Designing a nanobody against ribosomal protein uS9

The target is small ribosomal subunit protein uS9: MIAVKKDKINGDALGTGRRKSSVARVRVRPGSGKITINGKSIEEYFVNDQHRYAITETLEAAGLTESVDLLIRVSGGGMTGQAGAVRMGLARALCSHDEALHDPMREGSFLTRDSRMKERKKPGLRGARRGVQFSKR

The starting nanobody, numbered sequentially along its chain, is: QVQLQESGGGLVQAGGSLRLSCKASGIDLSRYISTWYRQAPGKERELVALIIGPSSTSTVDSVKGRFTISRDNVQNTVYLEMNNLKPEDTAVYYCNARKILVGDDYWGQGTQVTVSS

Here is the predicted structure of the unmutated complex.
Amino acid sequence: MIAVKKDKINGDALGTGRRKSSVARVRVRPGSGKITINGKSIEEYFVNDQHRYAITETLEAAGLTESVDLLIRVSGGGMTGQAGAVRMGLARALCSHDEALHDPMREGSFLTRDSRMKERKKPGLRGARRGVQFSKR
Amino acid sequence: QVQLQESGGGLVQAGGSLRLSCKASGIDLSRYISTWYRQAPGKERELVALIIGPSSTSTVDSVKGRFTISRDNVQNTVYLEMNNLKPEDTAVYYCNARKILVGDDYWGQGTQVTVSS
Repeated sequence: MIAVKKDKINGDALGTGRRKSSVARVRVRPGSGKITINGKSIEEYFVNDQHRYAITETLEAAGLTESVDLLIRVSGGGMTGQAGAVRMGLARALCSHDEALHDPMREGSFLTRDSRMKERKKPGLRGARRGVQFSKR
Repeated sequence: QVQLQESGGGLVQAGGSLRLSCKASGIDLSRYISTWYRQAPGKERELVALIIGPSSTSTVDSVKGRFTISRDNVQNTVYLEMNNLKPEDTAVYYCNARKILVGDDYWGQGTQVTVSS
């Protein structure tokens, strides 16, 4: 089989995501892995590792890390809601380009708006990984 | 040079099982969307199963509950476990690895699966 055939891109993939009062508009294009959120880098905008991972996990799942650039406008709500909105908007952008991704994105919880994210932000207790109530001993 | 090599096809009686393998060289499958397609004589190629990330999968309705796709990133290999095979599953099965938006799209040569009644 002859290796690479690069298909023509019909323009940027676009998606809108919502989480609580947060709205994100996500634009995806071929690139080098640059992620820009409201004019800032992802590290400047989302200082919390969990928020950043919620976004980069979607790219990793699709195999696009370092292959695309993201341009993101997000507003409303708090940082956790905004990260969720961006995650959903990114998944929707990818699915709009390739419908075959819809089912696996749903199975991986990239498209859900359910309360699963609420459960994560509520526990606050990092020791849940070790039952940390006994932080001494 | 990129190669996808399918194996594991063959002749099996209805109700039987097969496991297809697709070993990649020249690319790292963990950085691609991996898909199994099949093509029966006189029909168009159809998607059978797809995996993204470590375990996010889907299968077409006609094989749901019978076929399972998985990927082993250490072996750089994608599998299709096929159980309770039916004559209508008879087809050439193709492995595909692709990267959306940027145009990479690699195919194997195919492996024949024949299910007799």

All structures and binding outcomes here are computed predictions rather than measurements.

The first candidate changes the binder's serine 56 to threonine. This CDR2 serine rests against target Pro104. As long as the substitution is included, the binder is predicted to underperform the starting design by a wide margin. Thr56 lies against target Phe110 instead, and the pose shifts. Binder Ser58 takes over at Pro104, while contact with target Ala100 and hydrogen bonds to the backbone of target Gly63 and Thr65 are lost. In this setting, the added methyl group appears to unseat the binder, and the serine stays.

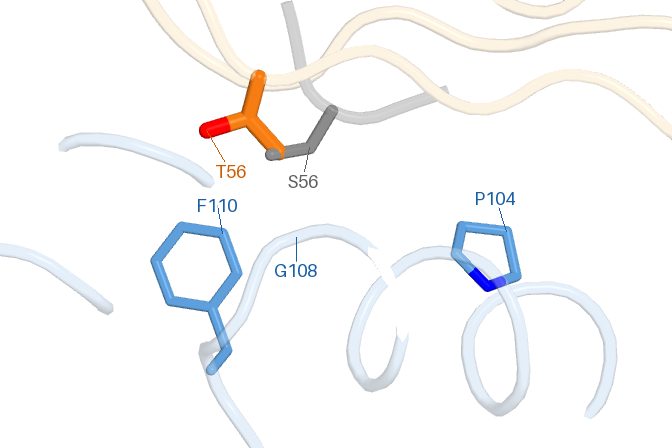
Serine 56 to threonine near target Pro104, Gly108 and Phe110, with the old side chain in gray, the new one in orange and target residues in blue. In every panel, a dashed line is a polar contact in that particular model; the description keeps to bonds found in a majority of the models.

The next candidate changes arginine 31 to leucine in CDR1 and glycine 53 to methionine in CDR2. Arg31 forms a salt bridge with target Glu66 and a hydrogen bond to the backbone of target Thr65, while Gly53 bonds backbone to backbone with target Ala61. Scored against the starting design, the variant has better predicted binding. Leu31 gives up both polar interactions and only grazes target Gly63. Met53 keeps the backbone bond and adds a side chain that lies against Ala61. This nonpolar contact may outweigh the lost salt bridge, though the two effects cannot be separated. The variant becomes the working design.

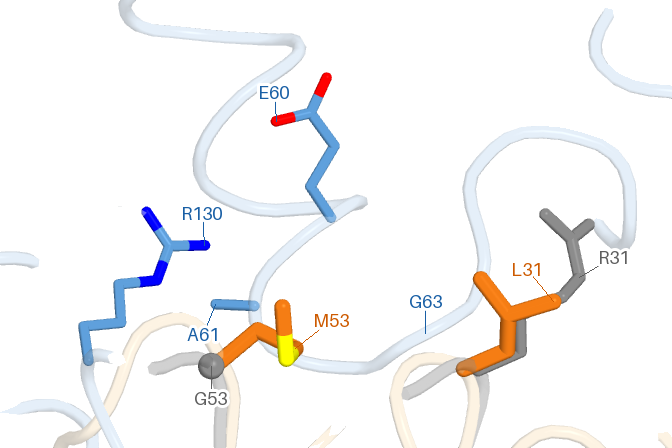
Arginine 31 to leucine and glycine 53 to methionine near target Glu60, Ala61 and Gly63, with the old binder laid onto the new pose.

Now leucine 50 changes to methionine. This CDR2 leucine touches target Ala100 and Pro104. The predicted outcome for engagement of the target is an improvement. Met50 keeps both contacts and also reaches target Leu101, so its longer, flexible side chain probably covers this nonpolar helical surface more fully. The methionine is carried forward.

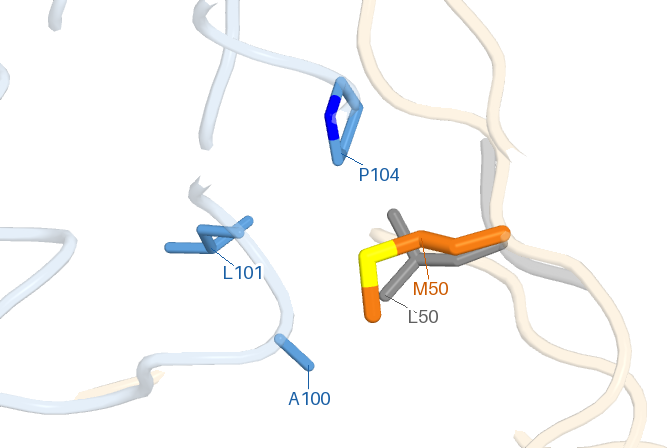
Leucine 50 to methionine beside target Ala100, Leu101 and Pro104.

The next candidate changes isoleucine 52 to serine in CDR2 and valine 102 to tyrosine in CDR3. Ile52 lies against target Ala61, Pro104 and Met105, and Val102 against target Pro30 and Ser67. As long as this pair is included, the binder is expected to fall far short of the working design. No reliable pose emerges, so there are no new contacts to read. Serine removes nonpolar bulk and tyrosine may be too large for its site, but either could be responsible. Neither is kept.

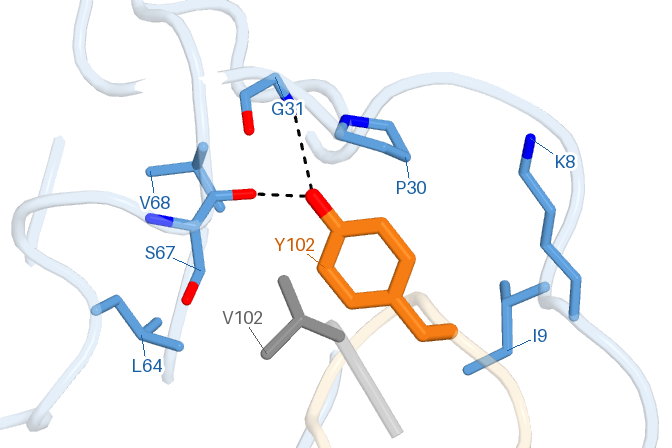
Valine 102 to tyrosine near target Pro30, Leu64, Ser67 and Val68.

Next, arginine 98 changes to glycine and leucine 101 to lysine, both in CDR3. Arg98 forms a salt bridge with target Asp98. The binder's Leu101 touches target Val28 and His97, and its backbone hydrogen-bonds to that histidine. The variant is scored against the working design, and its predicted binding is judged far worse. It cannot be placed on the target with confidence. Plausibly, it suffers from giving up a charge pair while putting a new charge on a largely nonpolar patch. The working design stands.

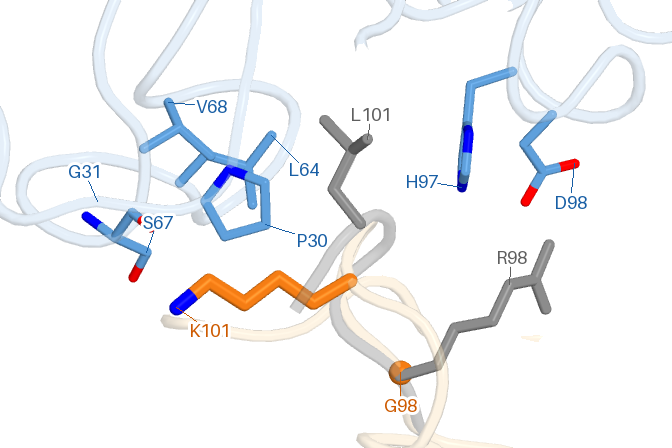
Arginine 98 to glycine and leucine 101 to lysine near target Pro30, His97 and Asp98, with the variant laid onto the earlier pose.

The following candidate changes serine 58 to alanine in CDR2 and isoleucine 100 to histidine in CDR3. Ser58 touches target Asp103 and Pro104, while Ile100 nestles among target Leu64, Leu94, His97, Asp98 and Leu101. The predicted outcome for engagement is a large loss, and again the pose is uncertain. A polar, flat histidine ring seems a poor match for a pocket lined with leucines, although the missing serine hydroxyl may also matter. Both substitutions are dropped.

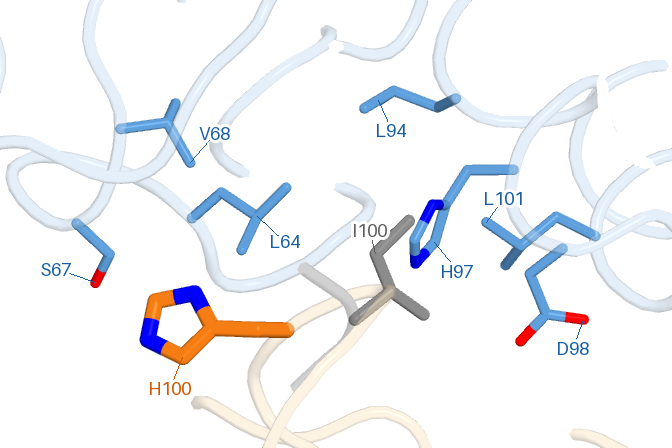
Isoleucine 100 to histidine among target Leu64, Leu94, His97, Asp98 and Leu101, with the variant laid onto the earlier pose.

Now methionine 53 changes to arginine and leucine 101 to isoleucine. In the working design, Met53 covers target Ala61 and Ala62 and makes its backbone bond, while binder Leu101 sits on target Val28 and His97. As long as these substitutions are included, the binder is predicted to trail the working design badly. Ile101 keeps the old contacts and adds target Arg29, Pro30 and Val68. Arg53 still touches Ala61 but loses Ala62 and the backbone bond. The cost may therefore lie at position 53, and a wider spread of contacts evidently need not mean a better design. Neither change is retained.

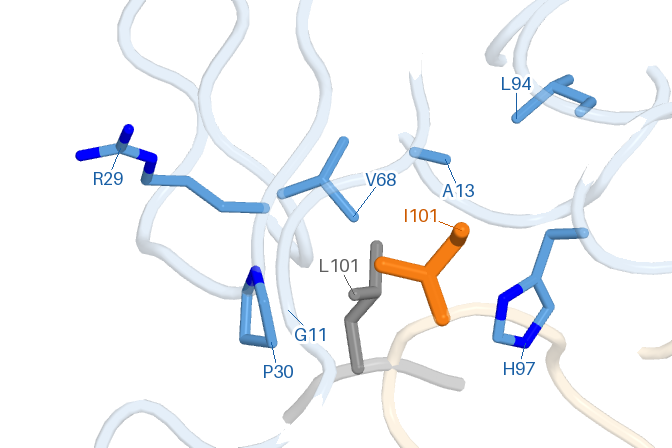
Leucine 101 to isoleucine near target Arg29, Pro30, Val68 and His97.

The next candidate changes leucine 31 to glycine and isoleucine 33 to tyrosine, both in CDR1. Leu31 only brushes target Gly63, whereas Ile33 rests on target Ala62 and Leu101. Compared with the working design, the variant's predicted binding is judged much worse. Gly31 remains marginal, and Tyr33 keeps the isoleucine's contacts while adding a hydrogen bond to target Asp98. However, binder Met53 leaves Ala62, and binder Leu101 loses its backbone bond to target His97. The large ring may displace its neighbors, or glycine may loosen the loop. The pair is discarded.

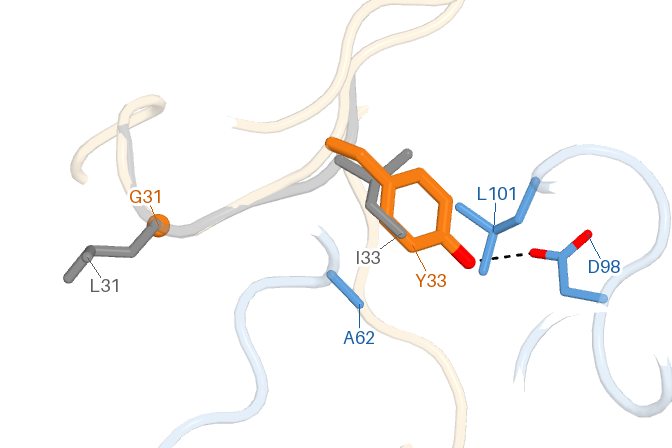
Leucine 31 to glycine and isoleucine 33 to tyrosine, with target Ala62, Asp98 and Leu101.

Next, methionine 50 changes to isoleucine and serine 56 to threonine. Met50 covers target Ala100, Leu101 and Pro104, and Ser56 now only skims target Pro104, Glu107 and Gly108. The predicted outcome for engagement is an improvement. Ile50 preserves the methionine's contacts, and Thr56 settles against Pro104 and Glu107, although binder Ile52 loses touch with target Met105. The same threonine fared poorly in the starting design, so its effect seems to depend on its surroundings, which now differ at positions 31, 50 and 53. The stiffer, branched side chains may fit this surface more snugly, and both enter the working design.

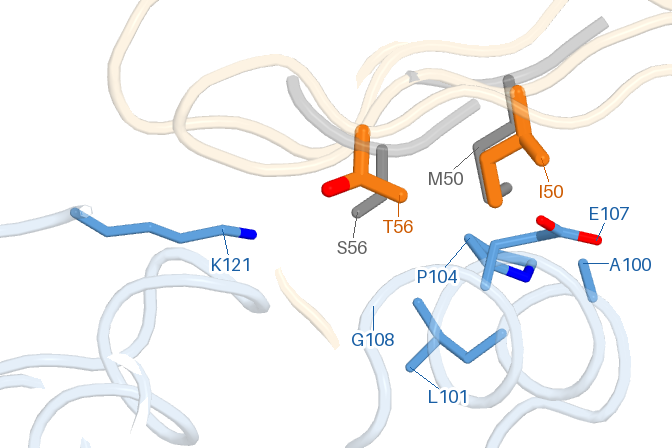
Methionine 50 to isoleucine and serine 56 to threonine beside target Ala100, Leu101, Pro104 and Glu107.

The following candidate changes methionine 53 to proline and arginine 98 to asparagine. Met53 holds target Ala61 and Ala62, and Arg98 pairs with target Asp98. As long as both substitutions are included, the binder is expected to underperform the working design severely. No dependable pose is found. Proline has no backbone hydrogen to donate and restricts the loop, while neutral asparagine cannot form a salt bridge, so either could account for the result. Neither is adopted.

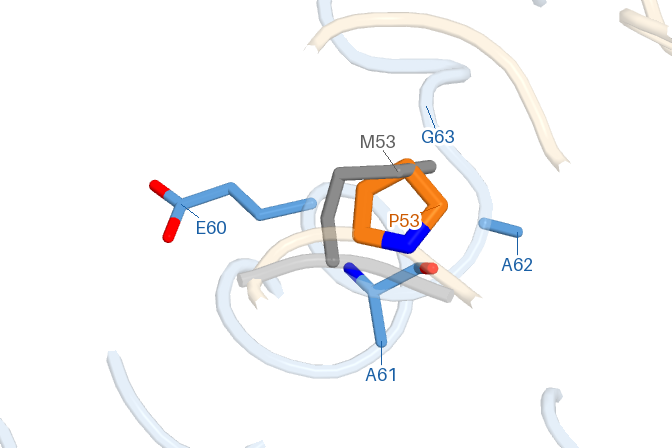
Methionine 53 to proline near target Glu60, Ala61, Ala62 and Gly63, with the variant laid onto the earlier pose.

Now isoleucine 52 changes to valine and serine 58 to tyrosine. Ile52 touches target Ala61 and Pro104, and Ser58 touches target Asp103 and Pro104. When the variant is scored against the working design, its predicted binding is far worse. Tyr58 gains a hydrogen bond to Asp103, but the shorter Val52 hardly reaches the target. Binder Met53 also loses target Ala62, Thr56 loses Pro104, and Lys99 loses its bond to the backbone of target Gly63. The new hydrogen bond apparently cannot make up for a looser fit overall, and the working design is unchanged.

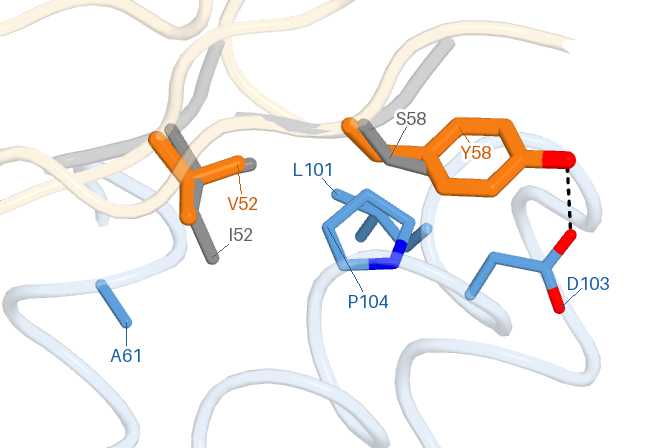
Isoleucine 52 to valine and serine 58 to tyrosine near target Ala61, Leu101, Asp103 and Pro104.

The next candidate changes isoleucine 33 to leucine and valine 102 to alanine. Ile33 lies on target Ala62 and Leu101, and Val102 on target Pro30 and Ser67. The predicted outcome for engagement is a steep loss. Leu33 keeps the same partners, but Ala102 leaves Pro30 and only grazes Ser67. Elsewhere, binder Thr56 loses target Glu107, binder Ile100 loses target Leu101, and the CDR3 backbone bond to target His97 disappears. Valine may help brace the loop, though the altered branching at position 33 could contribute too. Both changes are set aside.

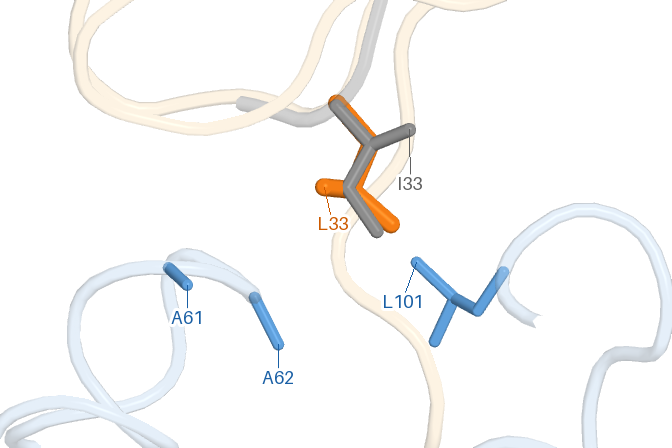
Isoleucine 33 to leucine beside target Ala61, Ala62 and Leu101.

Next, leucine 31 changes to glutamine and methionine 53 to lysine. Leu31 is at the fringe near target Gly63, and Met53 covers target Ala61 and Ala62. As long as this pair is included, the binder is predicted to lag far behind the working design. Gln31 is just as peripheral. Lys53 keeps Ala61 and the backbone bond, and trades Ala62 for target Glu60 without forming a salt bridge. As with arginine, a charged side chain here may suit the alanines poorly, but these modest contact changes do not fully explain so large a drop. Neither substitution is kept.

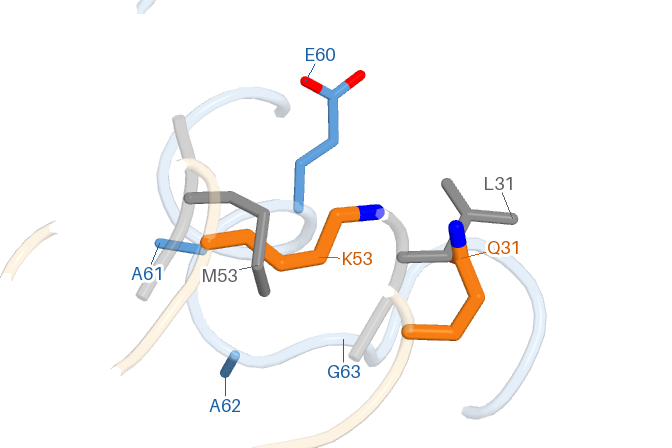
Leucine 31 to glutamine and methionine 53 to lysine near target Glu60, Ala61, Ala62 and Gly63.

The following candidate changes leucine 31 to histidine and arginine 98 to phenylalanine. Leu31 makes only glancing contact with target Gly63, while Arg98 supplies the salt bridge to target Asp98. Set against the working design, the variant's predicted binding is judged far worse, and its placement is unreliable. Glycine, asparagine and phenylalanine at position 98 have all accompanied this result. That points to the salt bridge, although each came with a second substitution. The working design stays.

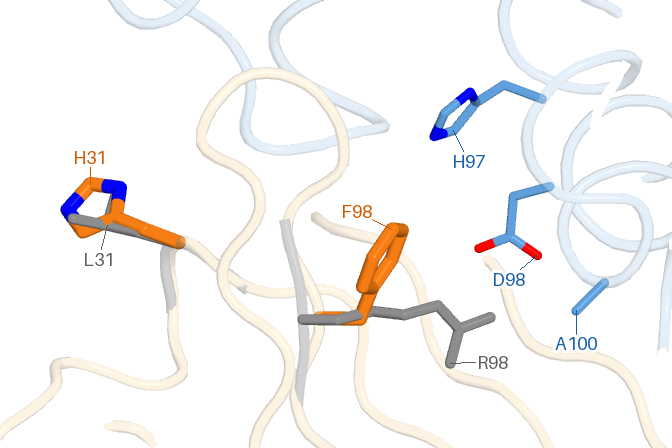
Leucine 31 to histidine and arginine 98 to phenylalanine, with target His97, Asp98 and Ala100 and the variant laid onto the earlier pose.

Now isoleucine 50 changes to leucine and leucine 101 to phenylalanine. Ile50 touches target Ala100, Leu101 and Pro104. The binder's Leu101 touches target Ala13, Val28 and His97 and makes the backbone bond to His97. The predicted outcome for engagement is a large loss. Leu50 misses target Leu101, as it did in the starting design. Phe101 reaches further, to target Leu64, Val68 and Leu94, but the backbone bond is gone, binder Ile100 leaves target Leu101, and binder Val102 leaves target Pro30. The ring may push CDR3 out of position while Leu50 leaves a gap. Neither is carried forward.

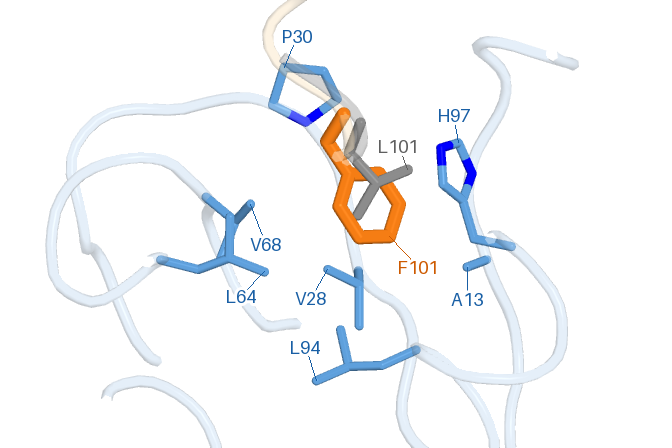
Leucine 101 to phenylalanine among target Ala13, Val28, Leu64, Val68, Leu94 and His97.

The best design overall carries arginine 31 to leucine, leucine 50 to isoleucine, glycine 53 to methionine and serine 56 to threonine. It has a confidently modelled interface and is predicted to bind far better than the start.

Its sequence is: QVQLQESGGGLVQAGGSLRLSCKASGIDLSLYISTWYRQAPGKERELVAIIIMPSTTSTVDSVKGRFTISRDNVQNTVYLEMNNLKPEDTAVYYCNARKILVGDDYWGQGTQVTVSS

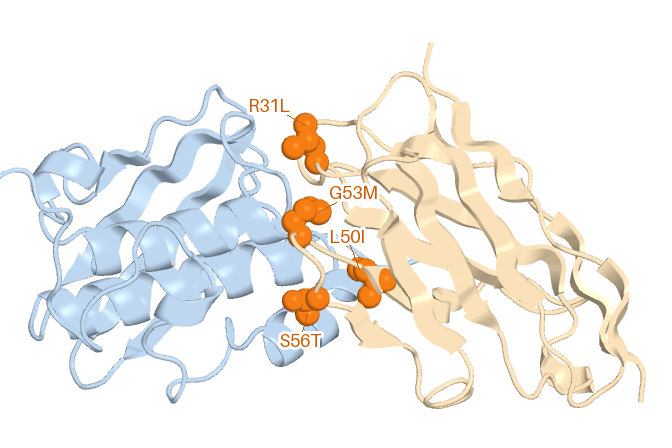
The whole final complex, with the target in pale blue, the binder in pale orange and side chains that differ from the start as orange spheres.

Against this target, the predictions favor close-fitting, medium-sized nonpolar side chains. Binder Ile33, Ile50, Ile52 and Met53 cover the helical surface formed by target Ala61, Ala62, Ala100, Leu101 and Pro104. Position 50 does best when it reaches target Leu101, as methionine and isoleucine do. Small polar residues suit the edge near Pro104, with serine at 58 and threonine at 56, though the threonine is favored only alongside the other retained substitutions. Position 31 contributes little direct contact.

In CDR3, the predictions favor Ile100 in the pocket by target Leu64 and Leu94, Leu101 against target Val28 and His97, and Val102 against target Pro30 and Ser67. They also favor keeping the salt bridge from binder Arg98 to target Asp98, along with the hydrogen bonds from binder Met53 to target Ala61, Lys99 to target Gly63, and Leu101 to target His97.

The changes to avoid, as far as paired substitutions can show, are removing Arg98, placing charge or proline at 53, shrinking 52 or 102, and introducing polar groups or bulky rings among the fitted nonpolar residues. An extra contact or hydrogen bond is not favored when it comes at the expense of the surrounding fit.